Target, type II secretion system protein N: MDINQLQVKDQVCASLIGNASWLDAKLQPPVGSWLDLQHFHANLSCENQQPVLITDPANILALDVRATVNAAGKLQVSGTLKPAAELPAEVHQAMQFVGAPDAEGRYRLNF

Starting design, a 63-residue minibinder: QEIEFSESFRSPAFSLEARFRIDLSKVSGSPEEVLERVKSLLEAIAEAVGETLFKGLEELENN

Co-folded model of the target and the binder:
């Protein structure tokens, strides 16, 4: 199945109230220690009759993301992150390969 | 109303473990398809975060 593509269905989401969470977030590079990213929360709603998730940016990455599906079934994820200063220097060094940060030091997600 | 599931996946840049929770207080239209799409969106967010944080670490190690 295509990771970024769902089946074409319109009018899926007539109303939606809820929340979603990514708990016990752990990321492991191929070499080195895993990273404890703690947790992330998002609010759910319908937009253009499809579900949409919008993250609460109060987290260790200041993750400010909007994720949605369009009528053609394509997943779209856009937003920014800014690793907290307390994260390892290796994480901050990796950000140089993501692109230039904005005026507030935020980096665009790679989707 | 409340659904939890765990996910793991690997890429050249990172491994990811996640416990996801979805709490729907109201859903109408096609509720099963809404849930399936919310699951996919959560997974896409986690993958995007992993790709963003660790793709550069792979570049550093290959220098």
């Amino acid at each position: 199945m295509d990771i970024n593509q769902l089946q074409v269905k319109d009018q899926v989401c007539a109303s939606l109230i809820g929340n979603a969470s990514w708990l016990d977030a752990k990321l492991q590079p191929p070499v080195g220690s895993w990273l404890d990213l703690q947790h992330f929360h998002a609010n759910l709603s319908c937009e253009n009759q499809q579900p949409v998730l919008i993250t609460d940016p109060a987290n260790i990455l200041a993750l400010d993301v909007r994720a949605t599906v369009n009528a053609a079934g394509k997943l779209q994820v856009s937003g920014t992150l800014k690793p907290a200063a307390e994260l390892p220097a290796e994480v901050h060094q990796a950000m140089q390969f993501v692109g230039a940060p904005d005026a507030e030091g935020r980096y665009r997600l790679n989707f | 109303q409340e659904i939890e599931f765990s996910e793991s996946f690997r890429s050249p840049a990172f491994s990811l473990e996640a416990r996801f929770r979805i709490d729907l207080s109201k859903v109408s239209g096609s509720p099963e398809e809404v849930l399936e799409r919310v699951k996919s969106l959560l997974e896409a967010i986690a993958e995007a975060v992993g790709e963003t944080l660790f793709k550069g670490l792979e570049e550093l190690e290959n220098n």

The binder lays a strand along the target's backbone from about Ala14 to Gln28, passing the target's Trp22 and Leu27. Its helix covers a largely hydrophobic surface that includes target Leu53, Leu63, Phe97 and Phe111. All structures and outcomes here are computed, and none has been confirmed by experiment.

Each trial mutates the working design, the best so far, which is initially the starting design. Residues are the binder's unless assigned to the target.

## Trial 1

Q: Are A18Y, I22V, E33S and L53F together bad news for predicted binding?

A: Yes, they are, and the starting design stays. Phe53 keeps leucine's contact with target Leu61 and also reaches target Leu27, Pro83 and Met95. However, Ser33 gives up packing against target Lys9 and Val12, and while Tyr18 stays on target Trp22, Phe20 leaves it. The larger rings may disturb their neighbours, though no mutation is tested alone.

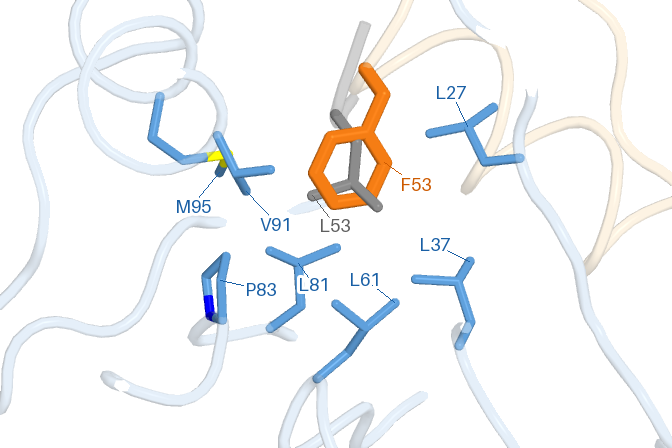
L53F near target Leu27, Leu61, Pro83 and Met95, with the old side chain gray, the new one orange and target residues blue. In every panel, a dashed line is a polar contact in that particular model; a bond that most other predictions lack is treated as absent in the text.

## Trial 2

Q: Should I expect R19M, S30D, E33K and E47T to leave binding intact, or change it?

A: Leave it about intact, by prediction, so they are not kept. Met19 loses arginine's salt bridge to target Asp24 but retains the backbone hydrogen bond and packing with target Leu23. That bridge may be dispensable, or offset by a new one between Arg37 and target Asp10.

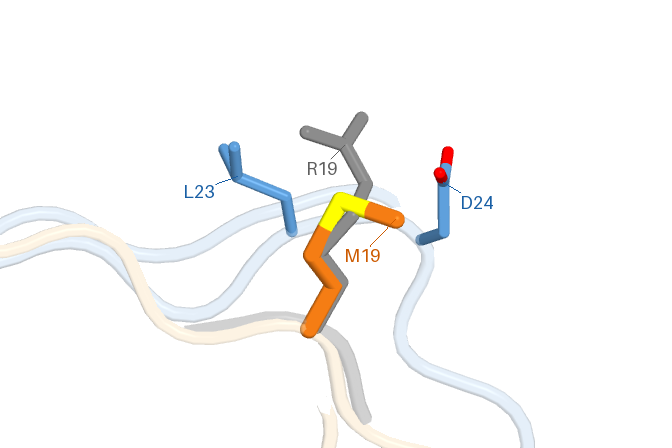
R19M beside target Leu23 and Asp24.

## Trial 3

Q: Does predicted binding get worse or better with A13G, S15I, V34I and L41Q?

A: Better, and this becomes the working design. In the helix, Leu41 offered only nonpolar packing. Gln41 still lies against target Leu53 and Ala67, while its amide hydrogen-bonds to the backbone of target Pro51 and Ala67. Satisfying those polar groups plausibly helps, although the credit cannot be separated from the other mutations. Gly13 makes little contact, Ile15 preserves the backbone bond to target Gln28, and Ile34 keeps target Val12 and Cys13 but loses target Leu16.

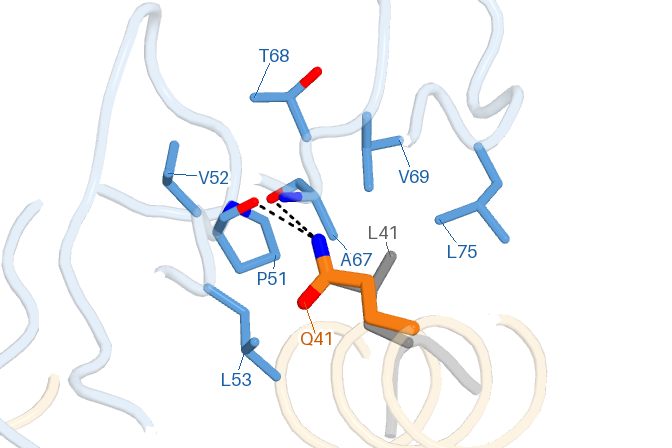
L41Q among target Pro51, Leu53, Ala67 and Leu75.

## Trial 4

Q: Is the variant with I34V, S40A, L53Q and F54E worth pursuing?

A: No, it is predicted to bind far worse and is dropped. In the working design, helix residue Leu53 sits against target Leu27, Leu37 and Leu61, and Phe54 against target Pro29 and Pro30. An amide and a charge probably suit this greasy patch poorly. The variant cannot be placed reliably on the target, so its own contacts are unknown.

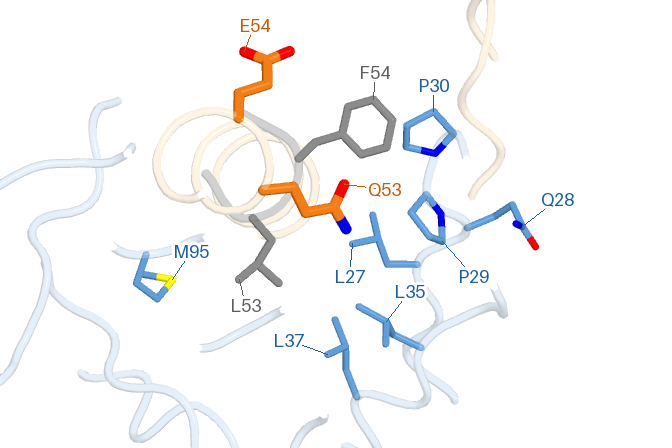
L53Q and F54E laid onto the earlier design's pose, near target Leu27, Pro29, Pro30 and Leu37.

## Trial 5

Q: Do F14Y and A18S make a stronger predicted binder than the working design?

A: No, a roughly equivalent one, and neither is kept. On the strand, Tyr14 rests on target Leu27 as phenylalanine did. Ser18 adds a hydrogen bond to target Trp22 while Glu17's backbone loses its bond to that residue, perhaps an even trade.

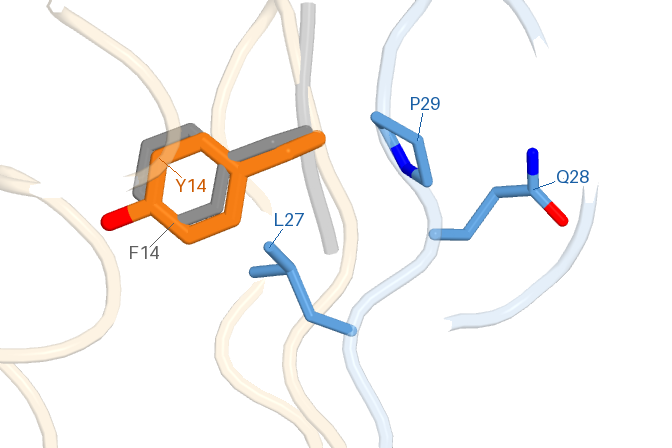
F14Y beside target Leu27, Gln28 and Pro29.

## Trial 6

Q: May I ask whether R21I, S28A, I34L and A46K are bad news for binding?

A: Yes, predicted binding is far worse, so they are discarded. Ala28 keeps its backbone pairing but lacks the hydroxyl that bonded to target Ser15. In the helix, Ala46 fitted against target Trp22, which the long, charged Lys46 only grazes. Either loss could matter. Ile21 preserves arginine's contacts, and Leu34 adds packing with target Leu16 and Pro51.

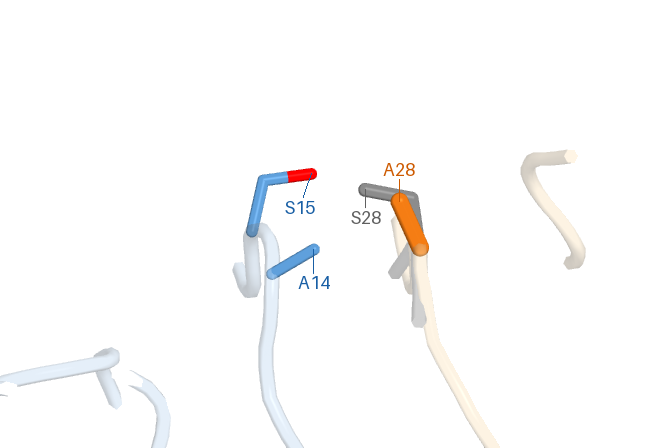
S28A beside target Ala14 and Ser15.

## Trial 7

Q: Should I expect F14W, A44L, A48R and G50F to change binding or leave it intact?

A: Expect it about intact; the working design stands. Trp14 extends from target Leu27 to Pro29 and Pro30. Along the helix, Leu44 gains packing with target Val77 and Phe111, Arg48 bonds to the backbone of target Asn110, and Phe50 meets target Leu27. Gln41, Val49 and Leu53 each lose some packing, which may cancel these gains.

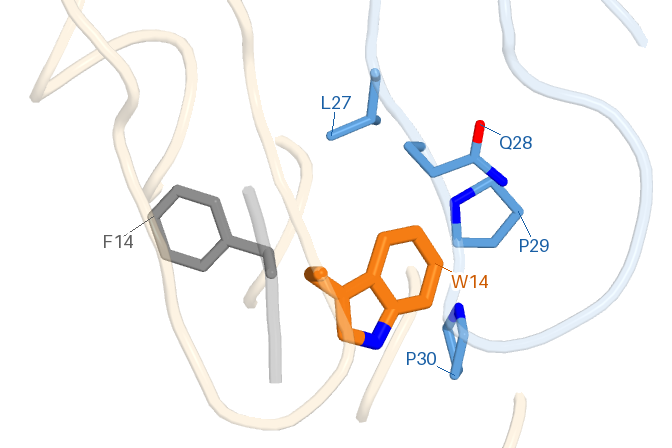
F14W beside target Leu27, Pro29 and Pro30.

## Trial 8

Q: Can you tell me whether binding gets worse or better with L16I and L24H?

A: Worse, by prediction, and both are dropped. Leu16 spans target Trp22 and Leu27, whereas isoleucine, branched nearer the backbone, holds only the tryptophan. Further along the strand, the more polar His24 loses most of leucine's contact with target Leu16. Lost hydrophobic packing at either position could be responsible.

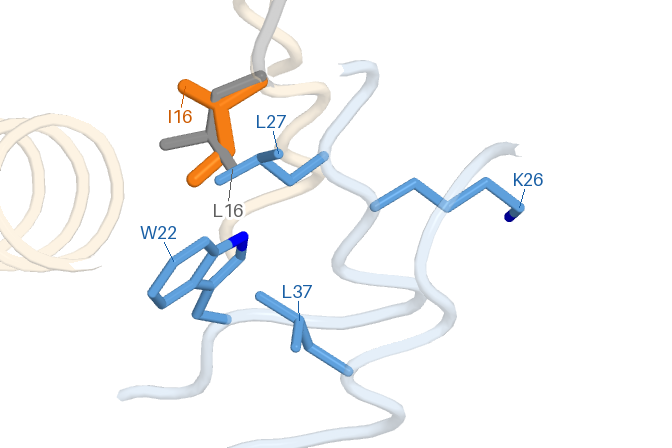
L16I near target Trp22, Leu27 and Leu37.

## Trial 9

Q: Are S25T, E33V, A44K and E59V worth pursuing?

A: Not for binding, which is predicted to be about unchanged, so they are set aside. Thr25 keeps the backbone bond to target Ile17 but loses the packing there. Val33 and Val59 touch target Val12 and Phe97 respectively, as the glutamates did, suggesting those contacts need no charge. Lys44 adds packing with target Val77 and Phe111, without evident benefit.

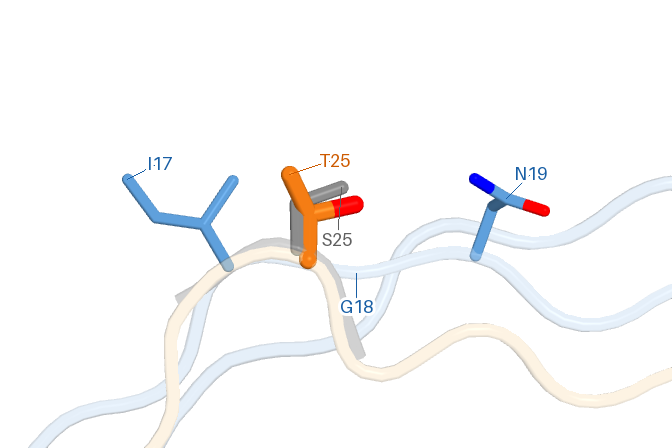
S25T beside target Ile17, Gly18 and Asn19.

## Trial 10

Q: Is the variant with E17K and K26S a stronger binder than the working design?

A: Yes, it is predicted to be stronger and takes over as the working design. Glu17 lay against target Lys26; Lys17 lies against target Trp34 instead, with its backbone bonds preserved. Lysine's long chain and positive charge generally suit an aromatic ring, which may explain the gain. Ser26 keeps lysine's backbone bond and packing with target Ile17, but could also contribute.

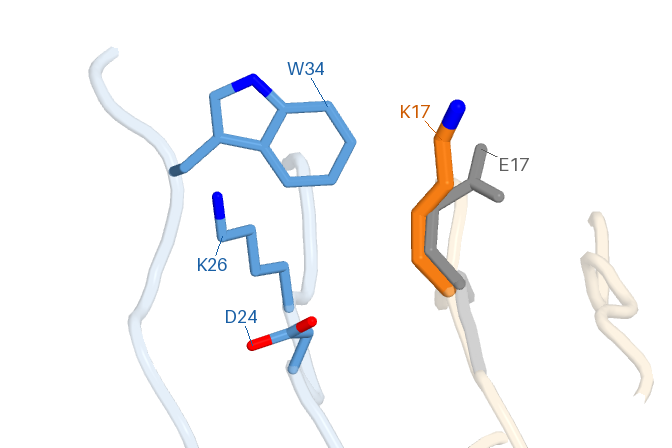
E17K near target Asp24, Lys26 and Trp34.

## Trial 11

Q: Are S25E and S30D bad news for predicted binding?

A: No, neither good nor bad, and they are not carried forward. Glu25 gains packing with target Gly18 and a hydrogen bond to target Asn19. Meanwhile Ser26 loses packing with target Ile17, and loop residue Asp30 with target Val12. Both mutated positions keep their backbone bonds, which may matter more than their side chains.

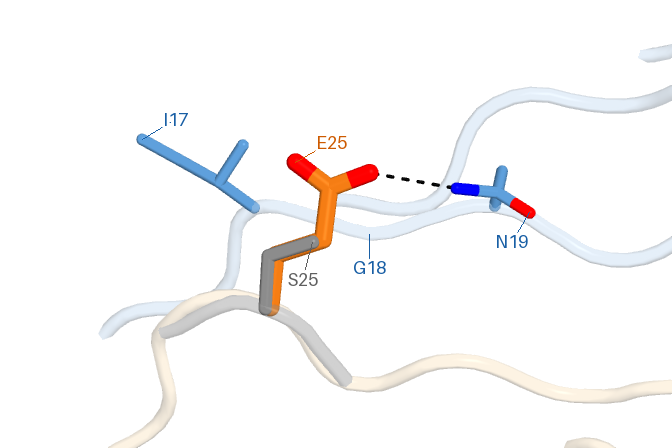
S25E beside target Ile17, Gly18 and Asn19.

## Trial 12

Q: Should I expect G13N and V49M to leave binding intact, or change it?

A: Change it, with a prediction far worse, so both are rejected. Helix residue Val49 touches target Trp22, Leu63 and Leu109. The longer Met49 keeps target Leu63 but trades the others for target Leu37, Phe40 and Leu61. Leu16 also loses target Trp22, and Phe14 loses target Pro29 and Pro30, suggesting that extra bulk displaces the strand. Asn13 makes as little contact as glycine, though it could alter the loop.

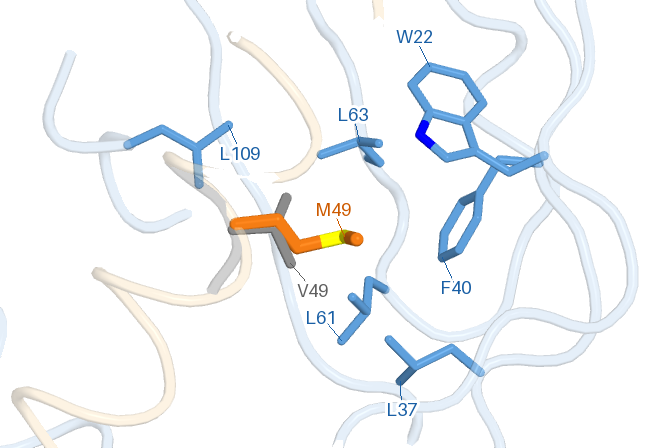
V49M among target Trp22, Leu37, Phe40, Leu61, Leu63 and Leu109.

## Trial 13

Q: Does modelled binding get worse or better with L16H and A18L?

A: Worse, and the working design stays. His16 leaves target Trp22 and Leu27 for target Trp34, while Leu18 touches target Trp22 as alanine did. Nearby, Ile15 loses its backbone bond to target Gln28. A polar ring seems a poor replacement for Leu16, although bulk at position 18 may share the blame.

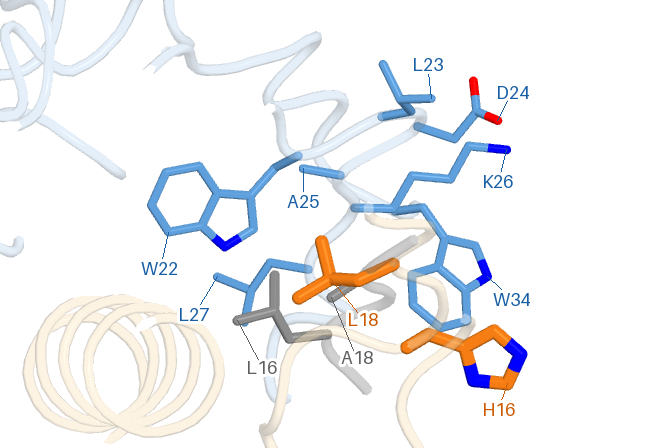
L16H and A18L near target Trp22, Leu27 and Trp34.

## Trial 14

Q: Is the variant with K17R, F20W, V49F and N63S worth pursuing?

A: No, its computed binding is far worse, and it is dropped. Like methionine, Phe49 reaches target Leu37, Phe40 and Leu61 at the expense of target Trp22 and Leu109. Arg17 stays on target Trp34 but loses the backbone bond to target Trp22; Trp20 and Ser63 keep their predecessors' contacts. The recurring pattern suggests a size limit at position 49, without isolating it.

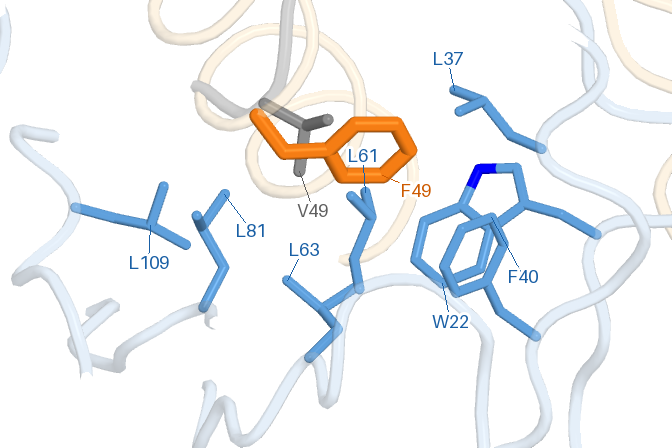
V49F among target Trp22, Leu37, Phe40, Leu61, Leu63 and Leu109.

## Trial 15

Q: Do G13W and L16Y give a stronger predicted binder than the working design?

A: No, a weaker one, so neither is kept. Tyr16 holds target Trp22 but loses target Leu27, as isoleucine did. Phe54 also leaves target Leu27, replacing Phe14 on target Pro29 and Pro30. Trp13 finds no lasting contact, so position 16 is the likelier cause, though a loop effect remains possible.

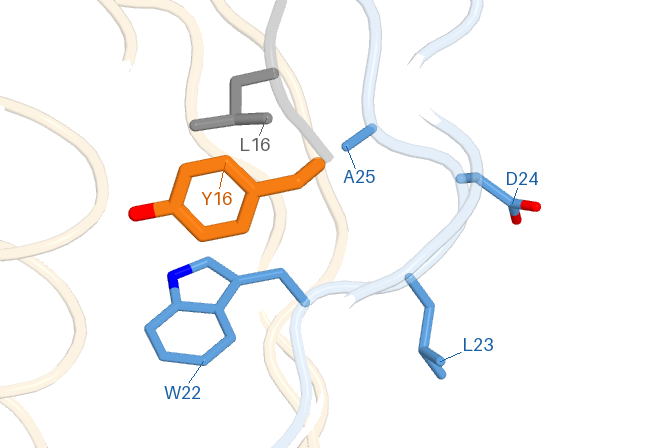
L16Y near target Trp22 and Ala25, with the old binder laid onto the new pose.

## Trial 16

Q: Would L16F, R21F, D23S and G56A be bad news for binding?

A: Yes, predicted binding is worse, and the working design is retained. Phe16 touches target Ala25, Leu27 and Leu37 but gives up target Trp22. Phe21 and Ser23 maintain the strand pairing, and Ala56 adds packing with target Ala94. No replacement tried for Leu16 spans both target Trp22 and Leu27, a plausible common cause, although each comes with other mutations.

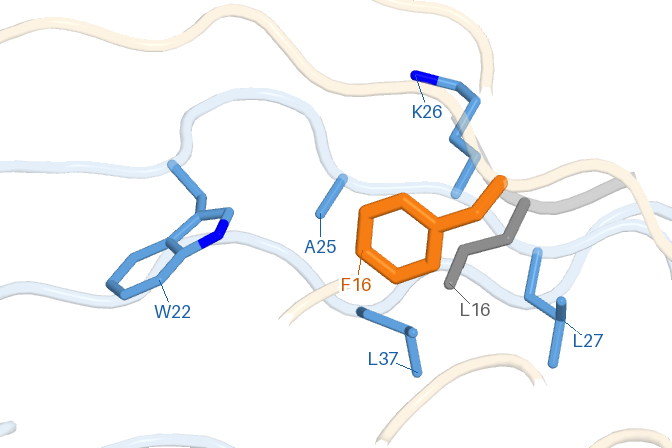
L16F among target Trp22, Ala25, Leu27 and Leu37.

## The final design

The best design overall comes from trial 10. It carries A13G, S15I, E17K, K26S, V34I and L41Q, and is predicted to bind better than the start.

Final sequence: QEIEFSESFRSPGFILKARFRIDLSSVSGSPEEILERVKSQLEAIAEAVGETLFKGLEELENN

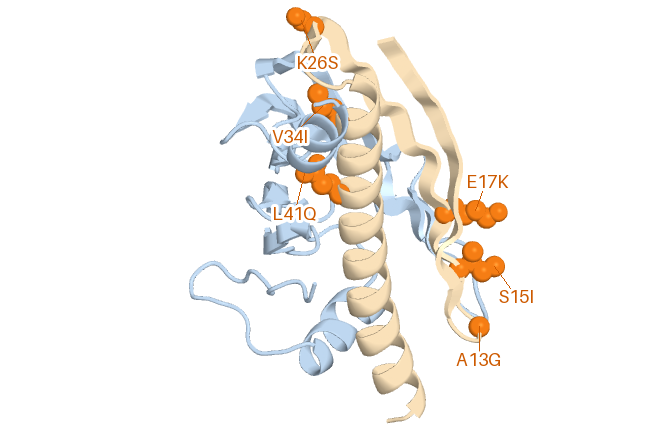
The whole final complex, with the target pale blue, the binder pale orange and side chains that differ from the start as orange spheres.

## What this target wants

The predictions favor a strand paired with the target's backbone, beside a helix with closely fitted hydrophobic side chains. Because mutations come in groups, preferences at single positions are inferences.

On the strand, they favor Leu16 spanning target Trp22 and Leu27, an aromatic residue at 14, Lys17 against target Trp34, and Ser28 bonding to target Ser15. On the helix, they favor Gln41 reaching the target's backbone, compact Ala46 and Val49 beside target Trp22, and nonpolar Leu53 and Phe54 by target Leu27. Positions 25, 30 and 44 appear tolerant.

The predictions argue against replacing Leu16, enlarging Ala46 or Val49, removing the Ser28 hydroxyl, or making positions 53 and 54 polar. Around target Trp22 and Leu27, fit appears to matter more than added bulk.